Substitutions in a nanobody against a Dendrobium reverse transcriptase

The target was a reverse transcriptase from the orchid Dendrobium, possibly just one domain of the enzyme.

Target sequence: MKPRHILVGDLVLRSIEAAGKGPQQNKLSPLWEGPYLVAAMVKPGTFKLKDAEGKMLPRTWNIENLRKYYQ

Starting nanobody, numbered sequentially like the target: QVQLQESGGGLVQAGGSLRLSCAASGTTSSIVWKGWYRQAPGKERELVAGIFRSGSIDYADSVKGRFTISRDNAKNTVYLQMNSLKPEDTAVYYCAVLRVDSRTNRIIRVYWGQGTQVTVSS

Co-folded model of the target and the binder:
Amino acid sequence: MKPRHILVGDLVLRSIEAAGKGPQQNKLSPLWEGPYLVAAMVKPGTFKLKDAEGKMLPRTWNIENLRKYYQ
Amino acid sequence: QVQLQESGGGLVQAGGSLRLSCAASGTTSSIVWKGWYRQAPGKERELVAGIFRSGSIDYADSVKGRFTISRDNAKNTVYLQMNSLKPEDTAVYYCAVLRVDSRTNRIIRVYWGQGTQVTVSS
């Protein structure tokens, strides 16, 4: 019964499909992009992200659409 | 490679102050973010404060108004001024930096310091 392990300060990838910004693309393309810095947890499983330049992305992101980035 | 040297931890009474320093050396030109994390025994590591190369700063809610992150870019050093310390601030504090590939601006590595103990007695 362990919760998901994304913490503020982690690096994550986000699903392009969940972002709603994908152009017409091959449906089987890898649809993960990033990495992004987890800047805040607004509620369990929901996060605000910043890009590498420190700009906050415009909306919150659910853990189901995030994957932890490993080196 | 980047090497991080932390200093400034120690034992202090509640209400006191400490200043942590983290000097970075090596391949530092592609560092885009520097920050401080802390971890108390039995707890998850948490971000305390971070500063982007742009100067944009974030703080954990629990330290806002008490802690200040700053930097000296000429010395490749980031600081954490910790005022009004509470026993709850007791933890090992870690410096971390993010390095990007200068061509793609993608994060390619996180570097961690060895940690410095901060203990706040009541």
């Amino acid at each position: 019964m362990k919760p998901r392990h994304i913490l503020v300060g982690d690096l994550v990838l986000r699903s392009i499909e969940a972002a709603g910004k994908g152009p017409q693309q091959n449906k089987l393309s890898p649809l993960w992009e990033g990495p992004y810095l987890v800047a805040a947890m607004v509620k369990p499983g929901t996060f605000k992200l910043k890009d590498a330049e420190g700009k906050m992305l415009p909306r919150t992101w659910n853990i189901e659409n995030l994957r932890k980035y490993y080196q | 490679q980047v090497q991080l040297q932390e200093s400034g931890g120690g034992l202090v009474q509640a209400g006191g102050s400490l200043r942590l320093s983290c000097a970075a050396s090596g391949t530092t030109s592609s560092i885009v973010w520097k920050g401080w994390y802390r971890q108390a025994p039995g707890k998850e590591r948490e971000l305390v404060a971070g500063i982007f190369r742009s100067g944009s700063i974030d703080y954990a809610d629990s330290v806002k108004g008490r802690f200040t992150i700053s930097r000296d870019n000429a010395k490749n050093t980031v600081y954490l001024q910790m005022n009004s310390l509470k026993p709850e601030d007791t933890a090992v504090y870690y410096c971390a930096v993010l390095r990007v590939d200068s061509r793609t601006n993608r994060i390619i590595r996180v570097y961690w310091g060895q940690g410095t103990q901060v203990t706040v007695s009541s």

The site spanned strands and loops. Target L7, G9 and D10 met the nanobody's framework, L37 met CDR1 and CDR2, K50 and A52 to G54 met CDR2, and L11, P35 and Q71 met CDR3. All structures and binding effects here were computed, and none was measured.

Design 1 introduced I107S and R109Y in CDR3, where I107 lay against target P35 and R109 against target Q71. Grafting these onto the starting nanobody loosened its predicted grip. No reliable pose emerged, so the new contacts were unknown. Serine may have offered too little nonpolar surface to the proline ring.

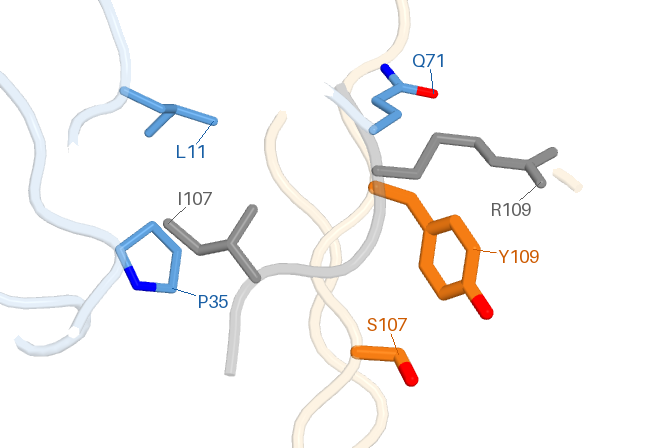
I107S and R109Y overlaid on the earlier pose near target L11, P35 and Q71, with old side chains gray, new ones orange and target residues blue. Throughout, dashed lines are the polar contacts of just the one model drawn; the discussion ignores those that don't recur across predictions.

Design 2 made S54G and D58F in CDR2. S54 grazed target E53, while D58 formed a salt bridge with target K50. The binder showed a loss in predicted affinity relative to the running best and could not be placed confidently. Phenylalanine cannot balance a lysine's charge, a plausible cost, though the glycine may also have contributed.

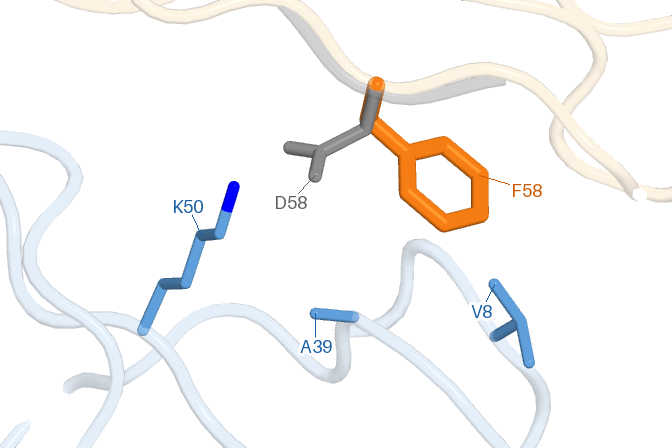
D58F overlaid on the earlier pose, with target V8, A39 and K50.

Design 3 paired D58F with R109K, changing the partners of target K50 and Q71. Modelled binding was diminished, and the pose was uncertain. Lysine kept the charge at 109, so the missing acid at 58 was the more obvious suspect, although neither change was tested alone.

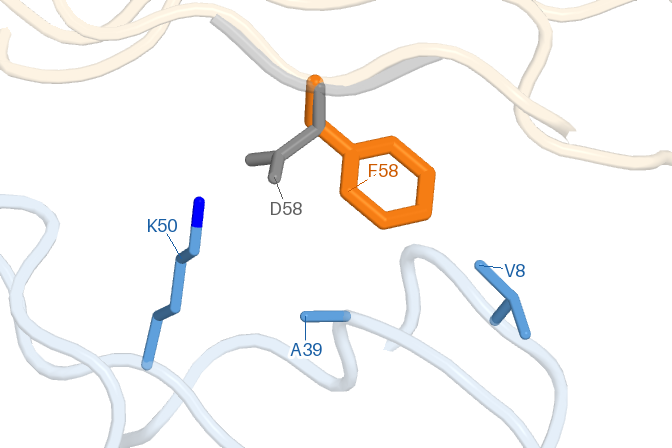
D58F superposed on the earlier pose beside target V8, A39 and K50.

Design 4 combined F52V and D58Y. In CDR2, F52 lay across target L37, K50, A52, E53 and G54, with D58 holding the same lysine. The pair seemed to hurt predicted binding and gave no trustworthy pose. Valine probably covered less of that patch, and tyrosine could not supply a salt bridge.

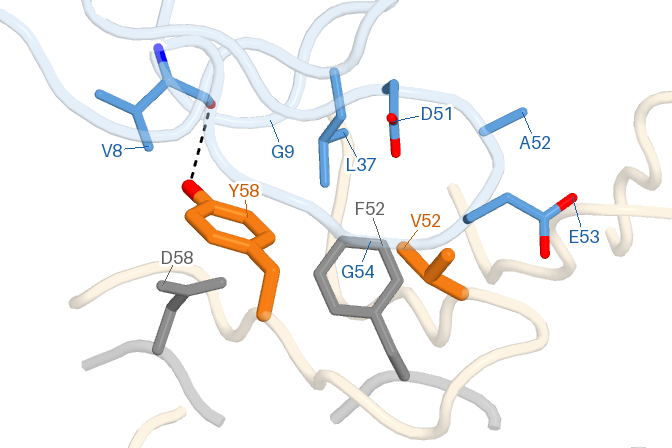
F52V and D58Y with target V8, G9, L37 and D51 to G54.

Design 5 tried V32I in CDR1 and I107W in CDR3. V32 only brushed target A52, and I107 rested on target P35. These substitutions weakened the computed grip, leaving the binding mode unresolved. Both added bulk, so crowding was one possible explanation.

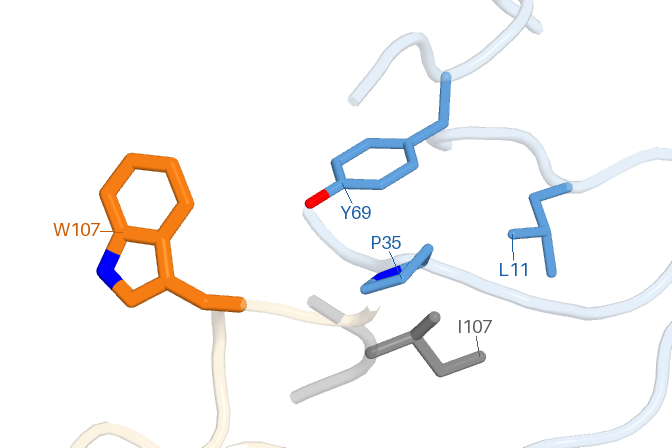
I107W overlaid on the earlier pose near target L11, P35 and Y69.

Design 6 made S56N in CDR2 and S102A in CDR3. S56 grazed target K50 and G54, and S102 had no consistent contact. The binder gained predicted affinity and became the running best. N56 hydrogen-bonded to K50, probably because its amide reached farther than a hydroxyl. Elsewhere, binder N105 gained a hydrogen bond to target E53, and I107 met target A52. A102 made no lasting contact, but an indirect contribution remained possible.

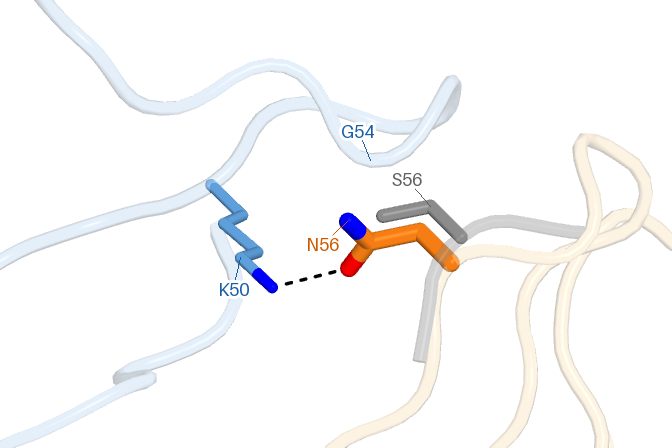
S56N with target K50 and G54.

Design 7 introduced V100A and I108L in CDR3, where V100 lightly touched target A52 and I108 lightly touched target Y69. Modelled binding was greatly enhanced, and both were carried forward. A100 still only grazed A52, but the backbone of L108 now hydrogen-bonded to Y69. Binder R106 settled against target P35, while V110 lost its packing on target L11. Removing two beta-branched side chains may have let the loop seat better, though their shares could not be separated.

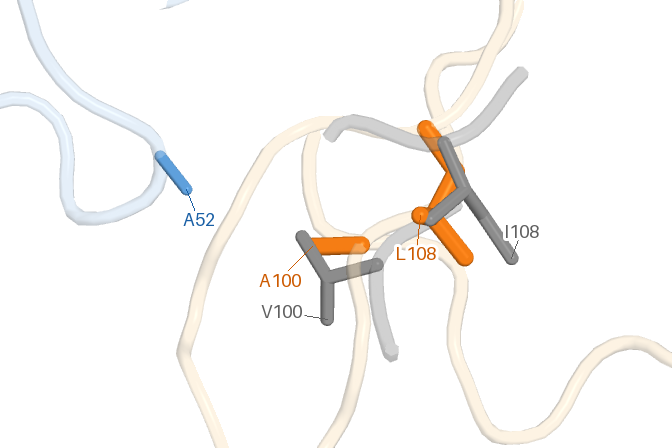
I108L and V100A with target A52.

Design 8 combined S54Y in CDR2 with N105D in CDR3. Both original residues now hydrogen-bonded to target E53, S54 to its backbone. The pair seemed to hurt predicted binding badly, and no dependable pose remained. Aspartate would put a negative charge beside the glutamate, and tyrosine was probably too long to reproduce the serine's bond.

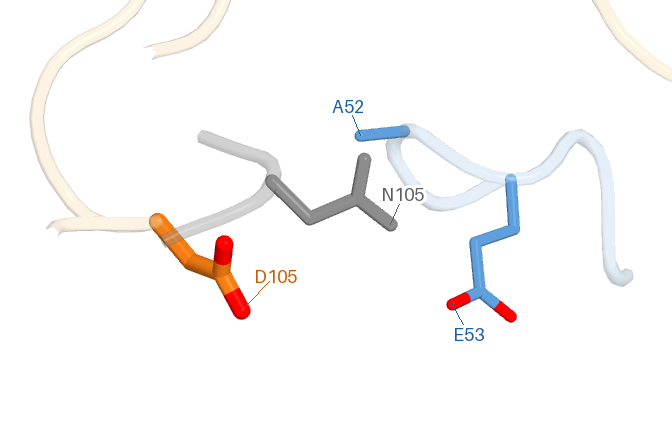
N105D with target A52 and E53.

Design 9 tried V32D and S54G. By now V32 packed against target A52, and S54 bonded to the backbone of target E53. The computed grip loosened sharply, with no confident placement. Aspartate would set a charge against a methyl group, while glycine had no hydroxyl to offer, so either could have been responsible.

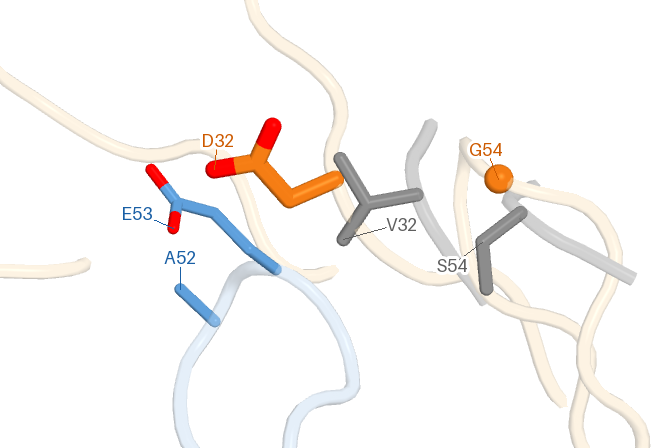
V32D and S54G with target A52 and E53.

Design 10 made I107W and R109Y. I107 sat among target L11, P35 and A52, and R109 lay on target Q71. The binder showed a large loss in predicted affinity, and its pose was unreliable. Since designs with serine and tryptophan at 107 both fared worse, that nonpolar spot may have suited a medium-sized side chain, although both always came with another change.

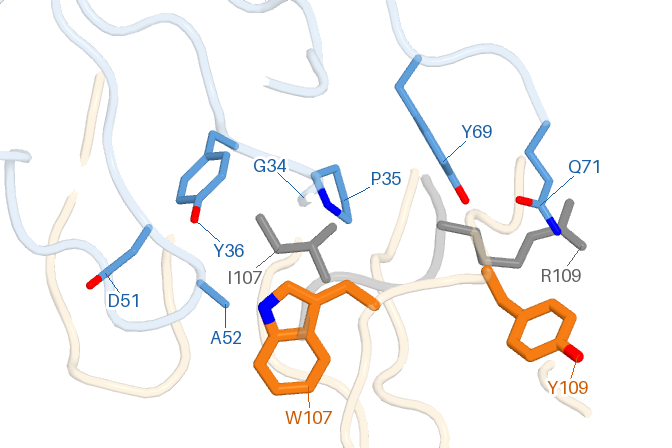
I107W and R109Y with target G34 to Y36, D51, A52, Y69 and Q71.

Design 11 carried F52I alone, replacing the ring that spanned target L37, K50 and A52 to G54. Modelled binding was greatly diminished, and no convincing pose was found. Here the loss belonged to one substitution. Isoleucine is also hydrophobic, so the patch probably needed the ring's broad, flat face, consistent with the earlier design containing F52V.

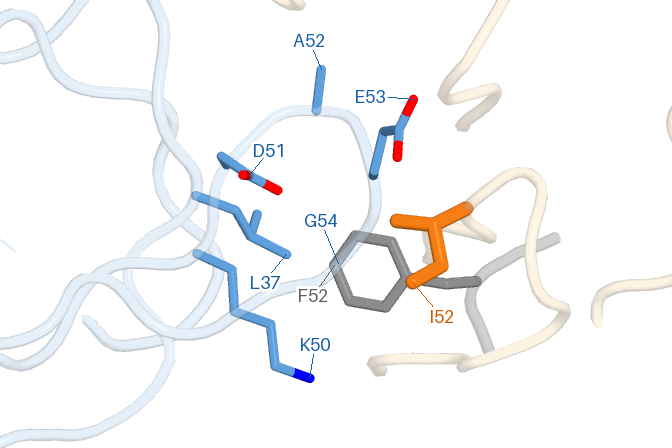
F52I with target L37 and K50 to G54.

Design 12 introduced N105V and R106Y in CDR3. N105 hydrogen-bonded to target E53, while R106 bonded to the backbone of target G34 and lay on P35. The pair seemed very damaging to predicted binding and left the pose in doubt. Valine's side chain cannot donate a hydrogen bond, and tyrosine may have lacked arginine's flexible reach.

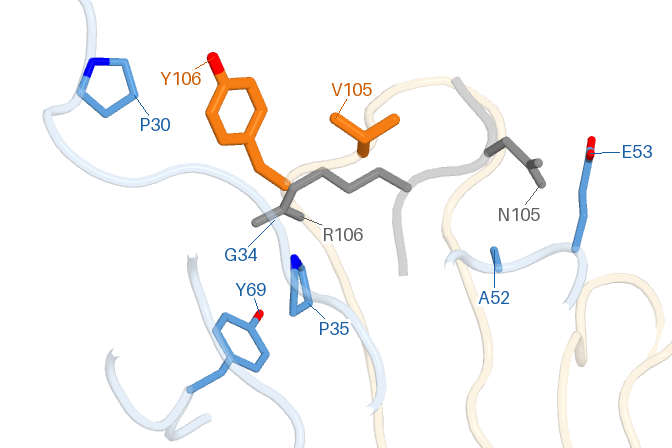
R106Y and N105V overlaid on the earlier pose, with target P30, G34, P35, A52, E53 and Y69.

Design 13 paired N105L with R109K, altering the contacts with target E53 and Q71. The computed grip was much looser, without a credible pose. Leucine resembles asparagine in size but, like valine and aspartate, lacks its donor group, which may explain why all those designs suffered. An effect of the lysine could not be excluded.

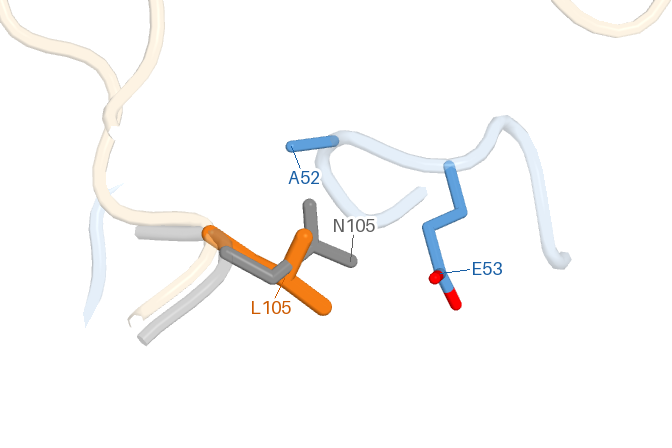
N105L with target A52 and E53.

Design 14 made only V110R in CDR3, where the valine's backbone hydrogen-bonded to target Q71. The binder gained predicted affinity and became the running best. R110 kept that bond, packed against target L11 and hydrogen-bonded to the backbone of target G9. Arginine probably fitted because its aliphatic stem could cover the leucine while its tip reached a carbonyl. Binder N56 also picked up packing on target G54, and I107 on target Y36.

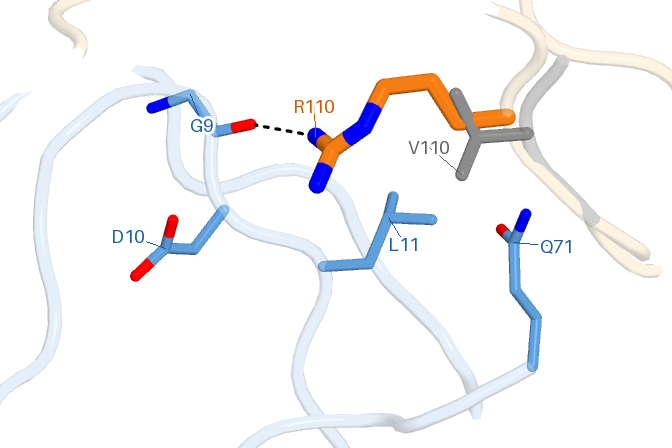
V110R with target G9, D10, L11 and Q71.

Design 15 tried N56D and L108I. N56 hydrogen-bonded to target K50 and touched G54, while the backbone of L108 bonded to target Y69. Modelled binding was roughly preserved, and the running best stayed as it was. D56 formed a salt bridge with K50 but lost the G54 contact, perhaps an even trade. I108 kept the backbone bond, so that bond did not require leucine.

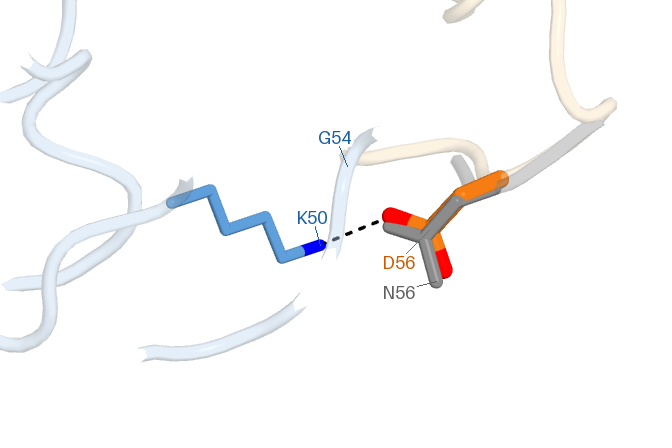
N56D with target K50 and G54.

Design 16 combined W33L in CDR1 with R106M in CDR3. W33 packed on target L37, and R106 engaged target G34 and P35. The pair seemed to hurt predicted binding severely. L33 scarcely reached L37, and M106 touched G34 without the hydrogen bond or the P35 contact. Binder V32, N56 and I107 lost their packing on target A52, G54 and Y36, respectively. A new salt bridge from binder R53 to target E53 apparently could not compensate.

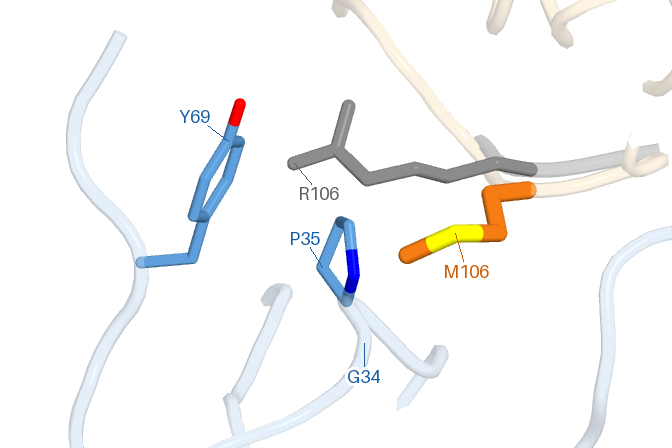
R106M with target G34, P35 and Y69.

The overall best was design 14, carrying S56N, V100A, S102A, I108L and V110R. Its interface was modelled confidently, and it was predicted to bind far better than the starting nanobody.

Final sequence: QVQLQESGGGLVQAGGSLRLSCAASGTTSSIVWKGWYRQAPGKERELVAGIFRSGNIDYADSVKGRFTISRDNAKNTVYLQMNSLKPEDTAVYYCAVLRADARTNRILRRYWGQGTQVTVSS

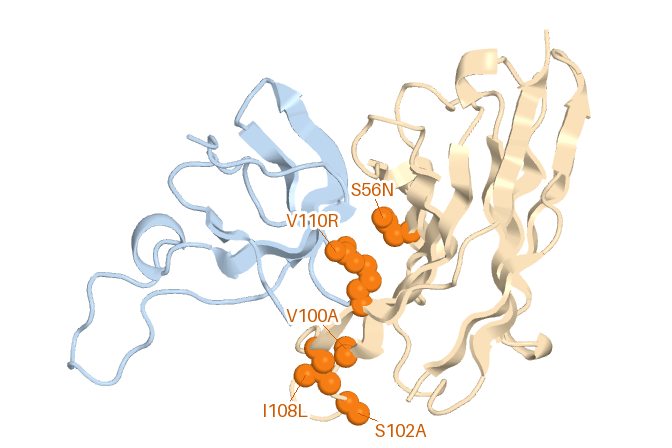
The final complex, with the target pale blue, the binder pale orange and side chains that differ from the start as orange spheres.

Against this target, the predictions favored aromatic cover for L37 and its neighbors, from binder F52 and W33, and medium-sized aliphatic side chains at binder 32 and 107 around A52, L11 and P35. Target K50 was best served by an acid at binder 58 plus asparagine or aspartate at 56, and target E53 by hydrogen-bond donors at binder 54 and 105. Arginines at binder 106 and 110 combined packing with bonds to the target backbone, while R109 lay on target Q71. Alanine at binder 100 with leucine or isoleucine at 108 was compatible with the backbone bond to target Y69. Framework Y37, E44 and L47, never varied, held the target's H5 to G9 stretch.

The predictions argued against shrinking the aromatics, putting a ring at binder 58 or 107, placing acid near target A52 and E53, or stripping out the hydrogen-bond donors. Of these preferences, only those for F52 and R110 rested on single substitutions, and the rest were inferred from pairs.